User: What surface does this nanobody cover on its target, a DNA-binding LytR/AlgR family response regulator from Arcicella?

Target sequence: MKKLYLTKSSQIALNEILYLKSDENYTTVHTTNQERLLVARTLRVMQERINDEFTFIRISNNHVVNIHFMNGWRKEDKKLLIILEDGQELIVSRRRISDFREAIRKTPKAILLKKKQSQVKNIKTL

Starting nanobody: EVQLVESGGGLVKPGGSLRLSCAASGFTLSTDSMAWFRQAPGKEREFVSAIFRSGITVYADSVKGRFTISRDNAKNSLYLQMNSLRAEDTAVYYCARGNLDVMYSSGSSMKYWGQGTLVTVSS

The predicted pose of the binder on its target:
């Protein structure tokens, strides 16, 4: 299981990270259990420590997104917006669109299809 | 050995101010991240503010612009200046000690907690 090391004694599994957001001089790690980790490091340093630029995509100066927790994307005029599992929509900065498309191209098709299937199958809860 | 003792809580009118103090012993406060959390009756404990070892400060959105965290190395103490207080700020406020440059906003990573000081904002 791949992990992001936050300090010498603190770490989080990569599959527990939804996205990272920069706020001034610190990074907030948004997790799958809805906790937020506040880390006194820049987003650039955190991205370097992750070292997985195909799964964790820098979409803007302020956001790195885990592609596994993206629900989809859409175009609006000349903007590309990604849709996160929590319903947020984030703009991919113009200069980063090609990196985003490359990351999507390299994403296994089974992962993309699994996301679509899980959204559809909630009929039996009645 | 490690102790955190909060003081400065009390009753204050809306719009008023209070300054909370947290006296630390058994460790040097400036070598760790320190935080304030609060818990209102019937609610989960929530993050208020933090100061990292580097001096970087963090504020919850609900208090940004009204509260100021600081520390005094000579007195080994942490402070929370609370201005423009509102009824929703009523809670028990806790001082907490965490890791160097990381903390969970839930407080689950904090190693040591004070006993708390009650702040009541009421007319």
């Amino acid at each position: 299981m791949k992990k992001l090391y936050l300090t010498k004694s603190s770490q989080i599994a990569l599959n527990e990270i939804l996205y990272l957001k920069s706020d001034e001089n610190y990074t907030t790690v948004h997790t799958t259990n809805q906790e937020r980790l506040l880390v006194a490091r820049t987003l650039r340093v955190m991205q370097e420590r992750i070292n997985d630029e195909f799964t964790f995509i820098r979409i803007s100066n302020n956001h790195v997104v885990n592609i596994h927790f993206m629900n989809g994307w859409r175009k609006e005029d000349k903007k590309l917006l990604i849709i996160l599992e929590d319903g947020q929509e984030l703009i991919v900065s113009r200069r980063r669109i090609s990196d985003f498309r490359e990351a999507i191209r390299k994403t296994p098709k089974a992962i993309l299809l699994k996301k679509k299937q899980s959204q559809v199958k909630n009929i039996k809860t009645l | 050995e490690v102790q955190l003792v909060e003081s400065g809580g009390g009753l204050v009118k809306p719009g008023g101010s209070l300054r909370l103090s947290c006296a630390a012993s058994g460790f040097t406060l400036s070598t760790d991240s320190m935080a304030w959390f609060r818990q209102a009756p019937g609610k989960e404990r929530e993050f208020v503010s933090a100061i990292f070892r580097s001096g970087i400060t963090v504020y919850a959105d609900s208090v940004k612009g009204r509260f100021t965290i600081s520390r005094d190395n000579a007195k080994n103490s942490l402070y929370l200046q609370m201005n423009s207080l509102r009824a929703e700020d009523t809670a028990v406020y806790y001082c907490a000690r965490g890791n160097l440059d990381v903390m969970y906003s839930s407080g689950s990573s904090m190693k040591y907690w004070g006993q708390g000081t009650l702040v009541t904002v009421s007319s």

Reply: It covers the target strand from Glu35 to Val39, the adjoining loop residues Ao40 and Arg41, and neighbors including Leu6, Thr7, Asn25 and Tyr26. The binder's CDR3 loop pairs with that strand through backbone hydrogen bonds, while CDR2 and framework residue Phe47 rest alongside. All structures and shifts in binding here are computed, and none has been checked by measurement.

User: How does a mutant with p.Tyr104Leu and p.Ser105Asp in CDR3 fare?

Reply: Predicted affinity is lower than at the start. Binder Tyr104 lies against target Glu35 and Leu37, and binder Ser105 hydrogen-bonds to the backbone of target Arg36. The mutant cannot be placed reliably. Losing the ring or adding negative charge near target Glu35 could be responsible.

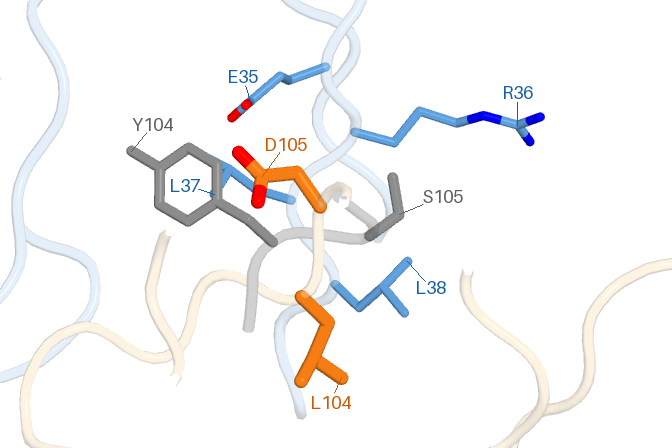
The p.Tyr104Leu and p.Ser105Asp mutant is overlaid on the earlier pose, with old side chains gray, new ones orange and target Glu35 to Leu38 blue. Here and below, any dashes link polar atoms that lie close in one sampled model; the text counts only contacts that most of the models share.

User: What about p.Asp101Tyr with p.Met103Leu, also in CDR3?

Reply: That pair comes out behind in the prediction. Binder Asp101 forms a salt bridge with target Arg41, while binder Met103 meets target Leu38 through both backbone and side chain. No dependable pose emerges. Tyrosine cannot supply the charge for that bridge, though either mutation may contribute.

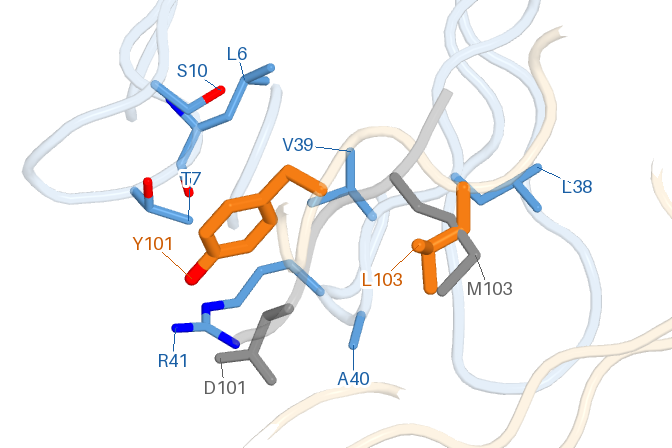
The p.Asp101Tyr and p.Met103Leu mutant is laid onto the earlier pose near target Leu38, Ala40 and Arg41.

User: And p.Met103Trp alone?

Reply: It gives a predicted loss. Methionine fits a flexible chain against target Leu38, and the rigid, bulky indole may be harder to accommodate. That is an inference, since the mutant's placement is uncertain.

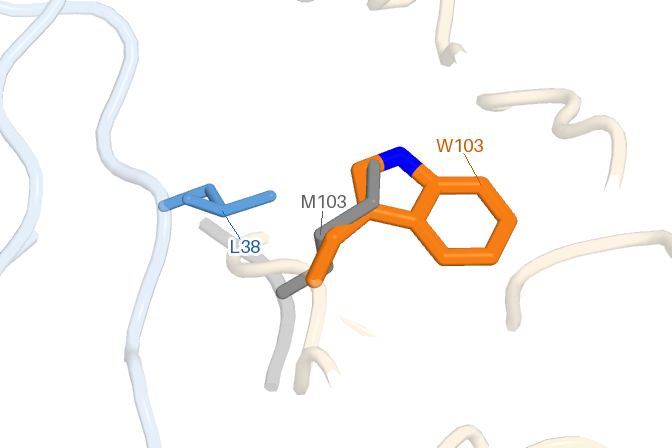
The mutation p.Met103Trp appears beside target Leu38.

User: What happens with p.Val58Phe in CDR2 and p.Tyr104Phe?

Reply: Predicted affinity is lower, so the start remains the best design so far. Binder Val58, which touches target Tyr26, grows considerably, while the ring against target Glu35 and Leu37 loses its hydroxyl. Without a trustworthy pose, the contacts cannot say which matters.

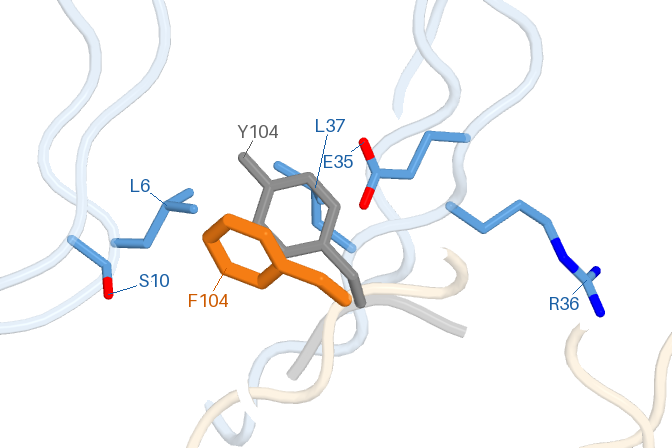
The mutation p.Tyr104Phe is shown with target Glu35, Arg36 and Leu37.

User: What does p.Ser108Lys do in CDR3?

Reply: It brings a large predicted gain and is carried forward. Serine only grazes target Glu35, whereas the longer, positive lysine lies against it and forms a salt bridge. Binder Val102 also picks up target Leu37, although binder Ser106 loses its hydrogen bond to target Glu35. Reach and complementary charge plausibly outweigh that loss.

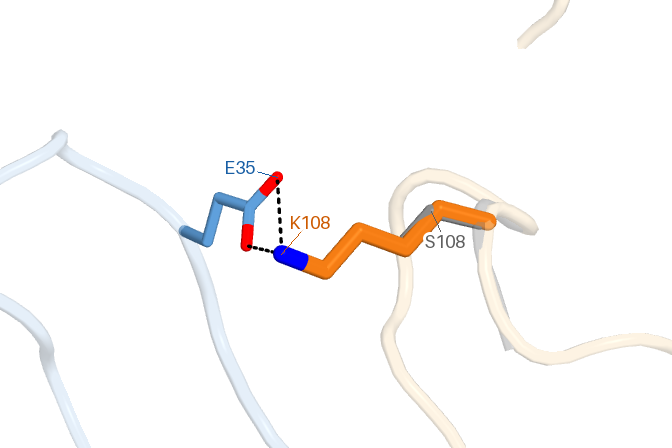
The mutation p.Ser108Lys is drawn with target Glu35.

User: On that background, how do p.Val58Ile and p.Ser105Gly compare?

Reply: They come out far behind in the prediction, with no reliable pose. Isoleucine adds bulk where valine meets target Tyr26. Glycine removes the hydroxyl that bonds to the backbone of target Arg36 and may loosen the paired strand. Their effects cannot be separated.

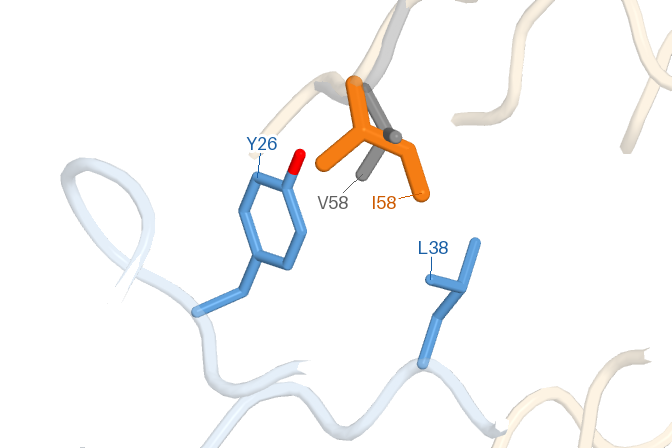
The mutation p.Val58Ile is overlaid on the earlier pose beside target Tyr26 and Leu38.

User: And p.Ile56Leu in CDR2 with p.Tyr104Asn?

Reply: The predicted loss is large. Binder Ile56 rests on target Asn25 and Tyr26, and leucine branches differently. Asparagine replaces the broad ring over target Leu37 with a small polar group. Either could spoil the fit, but the new contacts are unresolved.

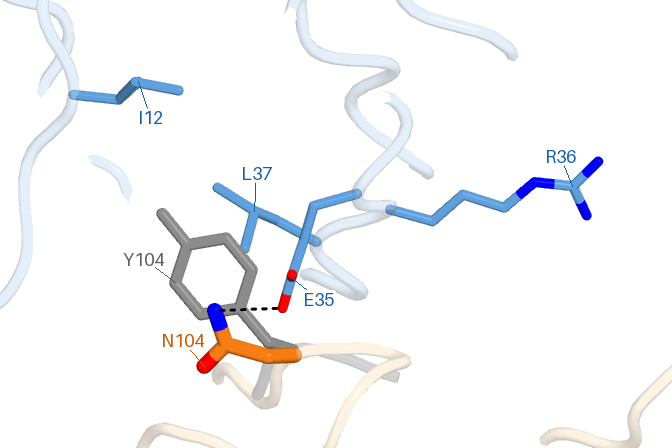
The mutation p.Tyr104Asn appears with target Ile12, Glu35, Arg36 and Leu37.

User: What about p.Lys108Val?

Reply: Predicted affinity is much lower. Valine is short and uncharged, so it cannot reproduce lysine's salt bridge to target Glu35. The pose is uncertain, but the result agrees with the serine comparison: this position seems to favor length and positive charge.

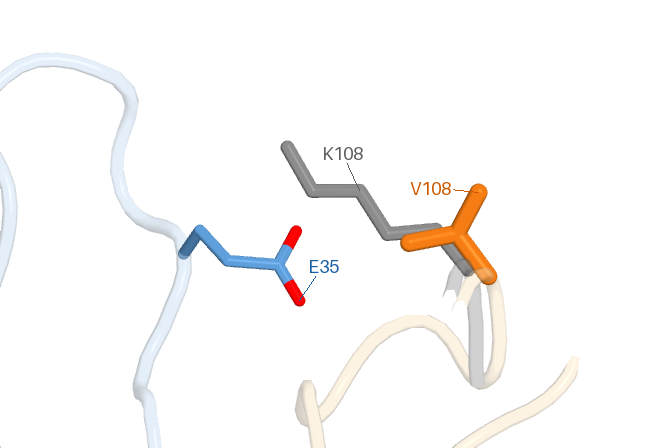
The mutation p.Lys108Val is shown beside target Glu35.

User: How does p.Ile56Tyr with p.Tyr104Ile fare?

Reply: This mutant falls far behind in the prediction and has no dependable placement. It puts a larger ring at the position facing target Asn25 and Tyr26, and removes the one against target Glu35 and Leu37. Crowding at the first site and lost coverage at the second are both possible.

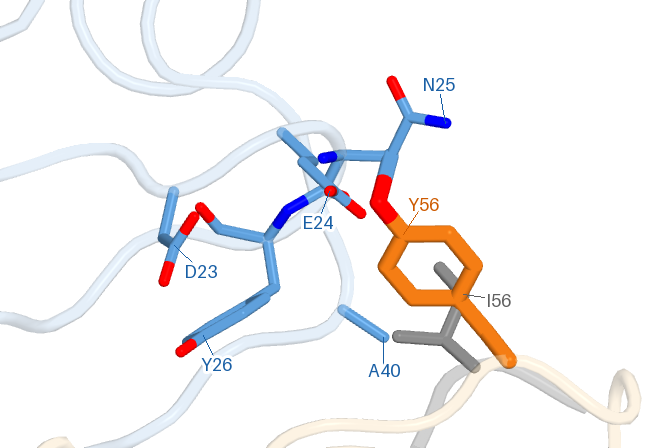
The mutation p.Ile56Tyr is drawn with target Asp23 to Tyr26 and Ala40.

User: What if the side chain goes entirely, as in p.Met103Gly?

Reply: A large predicted loss follows. Methionine's side-chain contact and backbone hydrogen bond with target Leu38 both disappear, and glycine merely brushes target Glu35 to Leu37. Binder Ser105 and Ser106 gain contacts with target Arg36 and Glu35, respectively, but binder Val102 leaves target Leu37 and binder Tyr104 leaves target Glu35. Glycine's flexibility may unsettle the strand pairing.

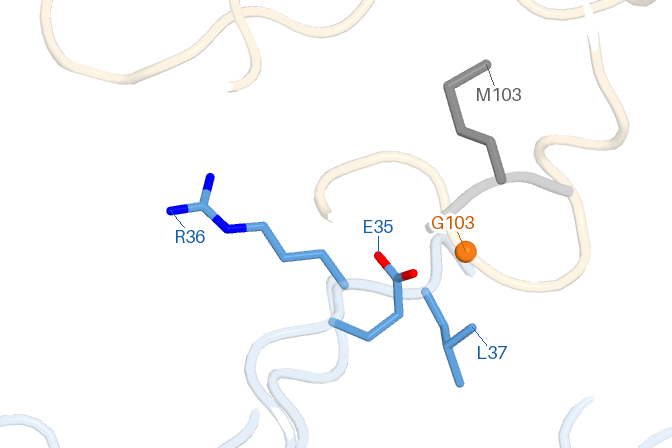
For p.Met103Gly, the old binder is laid onto the new pose beside target Glu35, Arg36 and Leu37.

User: And p.Ser105Val?

Reply: Predicted affinity is higher, and Val105 joins Lys108 in the best design so far. Valine gives up serine's side-chain hydrogen bond but keeps the backbone pairing with target Arg36, and now nestles against target Arg36 and Leu38. Binder Val58 also reaches that leucine. A beta-branched, nonpolar residue probably suits both the strand geometry and this greasy patch.

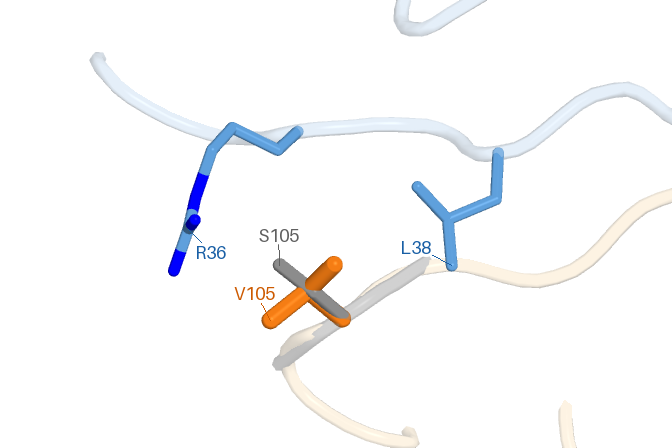
The mutation p.Ser105Val appears with target Arg36 and Leu38.

User: From there, what do p.Met103Trp and p.Val105Gln do?

Reply: They produce a large predicted loss. Both positions keep their backbone bonds and their contacts at target Arg36 and Leu38. Binder Val58 loses target Leu38, while binder Val102 gains target Thr7 and Ser10. These modest shifts do not explain so large a drop, though tryptophan's bulk or glutamine's polarity may fit poorly.

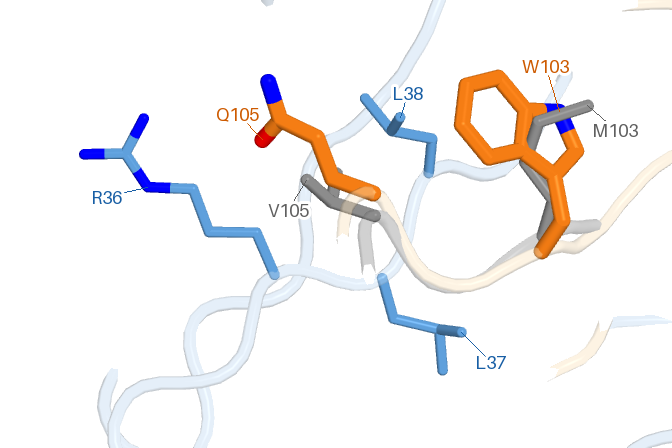
The mutations p.Met103Trp and p.Val105Gln are shown with target Arg36, Leu37 and Leu38.

User: What about p.Asn99Ser in CDR3?

Reply: Predicted affinity is essentially unchanged, and the mutation is not kept. Asparagine only skims target Thr7 and Ser9, and the shorter serine makes no consistent contact, so there seems little to lose.

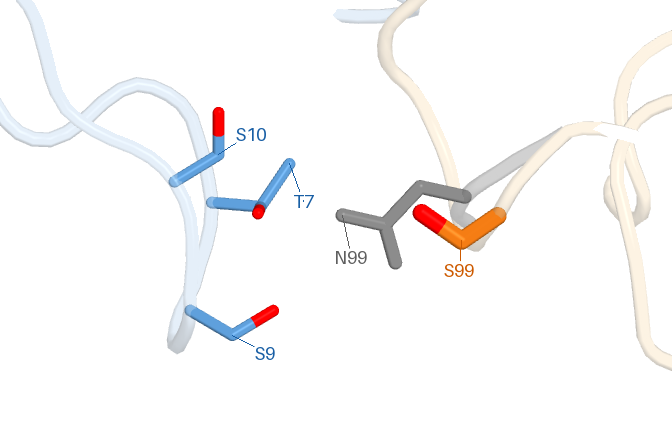
The mutation p.Asn99Ser is drawn with target Thr7, Ser9 and Ser10.

User: How do p.Asp101Leu and p.Val102Leu compare?

Reply: In the prediction they come out far behind, without a reliable pose. Leucine cannot replace aspartate's salt bridge to target Arg41, and enlarging binder Val102 may disturb its fit against target Leu6 and Leu37. Neither cause is isolated.

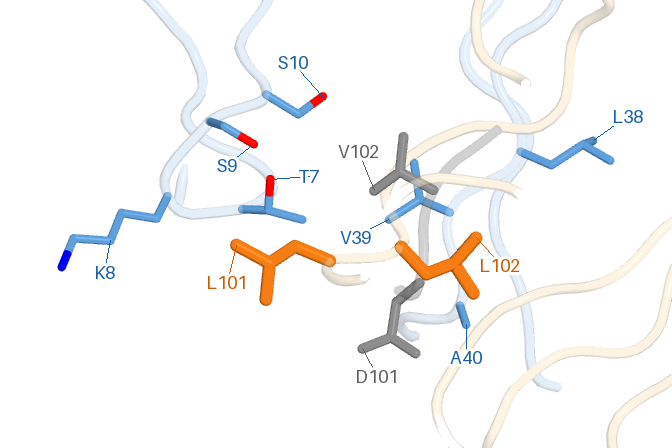
The p.Asp101Leu and p.Val102Leu mutant is overlaid on the earlier pose near target Thr7 to Ser10 and Leu38 to Ala40.

User: And p.Val58Gln with p.Lys108Asn?

Reply: Predicted affinity is far lower. A polar amide replaces the valine touching target Tyr26 and Leu38, and a shorter, neutral one replaces the lysine paired with target Glu35. Both plausibly match their partners less well, although the new arrangement is unclear.

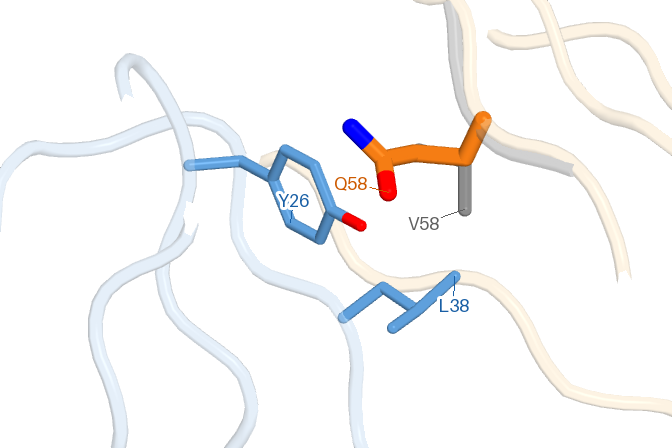
The mutation p.Val58Gln is laid onto the earlier pose beside target Tyr26 and Leu38.

User: What happens with p.Asn99Pro and p.Leu100Ile in CDR3?

Reply: The pair comes out ahead in the prediction, and both are kept. Proline lightly touches target Ser10 where asparagine skims Thr7 and Ser9, and isoleucine grazes target Thr7 where leucine has no lasting contact. Binder Val102 gains target Ser10 and binder Ser106 regains its hydrogen bond to target Glu35, while the side chain of binder Met103 slips off target Leu38. With such faint direct contacts, the benefit may come from restricting the loop's shape, but neither mutation can be credited alone.

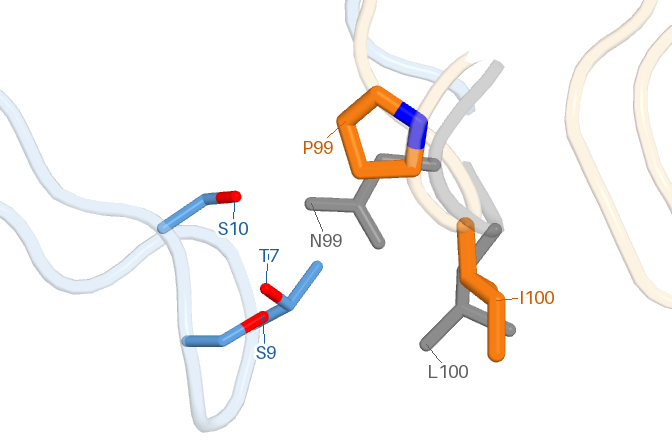
The mutations p.Asn99Pro and p.Leu100Ile appear with target Thr7, Ser9 and Ser10.

User: What does p.Asp101Glu do?

Reply: It causes a large predicted loss. Glutamate keeps the backbone bond to target Ala40 and the salt bridge to target Arg41, but no longer lies snugly against that arginine. Binder Val102 loses target Ser10 and binder Ser106 loses target Glu35, while binder Met103 regains target Leu38. The extra methylene may displace the loop, suggesting that length matters alongside charge.

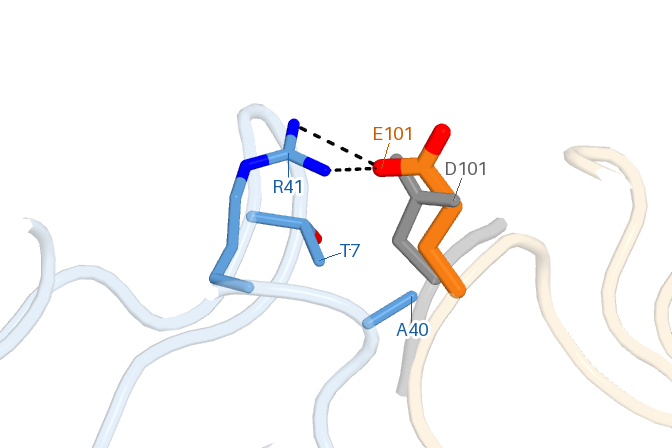
The mutation p.Asp101Glu is shown with target Thr7, Ala40 and Arg41.

User: Which design ranks highest overall?

Reply: The one combining p.Asn99Pro, p.Leu100Ile, p.Ser105Val and p.Ser108Lys. Its predicted affinity is far higher than the start's, and its interface is modelled with confidence.

Its sequence: EVQLVESGGGLVKPGGSLRLSCAASGFTLSTDSMAWFRQAPGKEREFVSAIFRSGITVYADSVKGRFTISRDNAKNSLYLQMNSLRAEDTAVYYCARGPIDVMYVSGKSMKYWGQGTLVTVSS

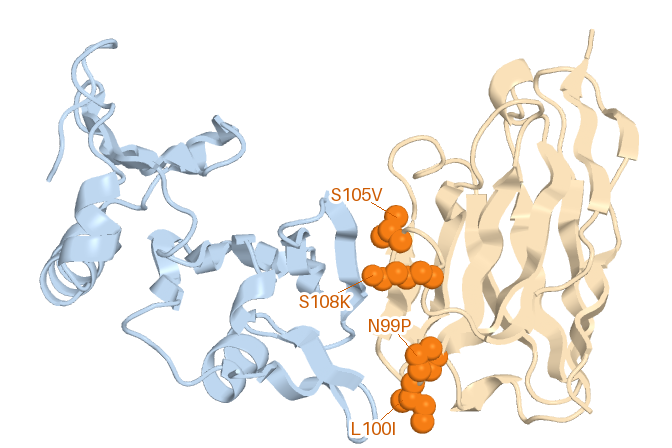
The whole final complex shows the target in pale blue, the binder in pale orange and side chains that differ from the start as orange spheres.

User: So what does this target want from a binder?

Reply: The predictions favor a CDR3 whose residues 101, 103 and 105 pair through their backbones with target Ala40, Leu38 and Arg36. They favor short, acidic Asp101 facing target Arg41, flexible Met103, and nonpolar Val105 against target Arg36 and Leu38. Long, positive Lys108 is preferred beside target Glu35, although the top design's model shows that contact without the salt bridge. Binder Pro99 and Ile100 are favored as a pair.

Around this core, binder Phe47, Phe52, Ile56 and Val58 provide nonpolar cover for target Tyr26, Leu38 and Ala40. Binder Val102 meets target Leu6 and Val39, and binder Tyr104 lies over target Glu35 and Leu37. Binder positions 56, 58, 102 and 104 change only in double mutants, so their individual needs are less certain, and the two phenylalanines are untested.

The predictions argue against glycine or tryptophan at binder position 103, a short neutral residue at 108, and lengthening Asp101, even with its charge preserved.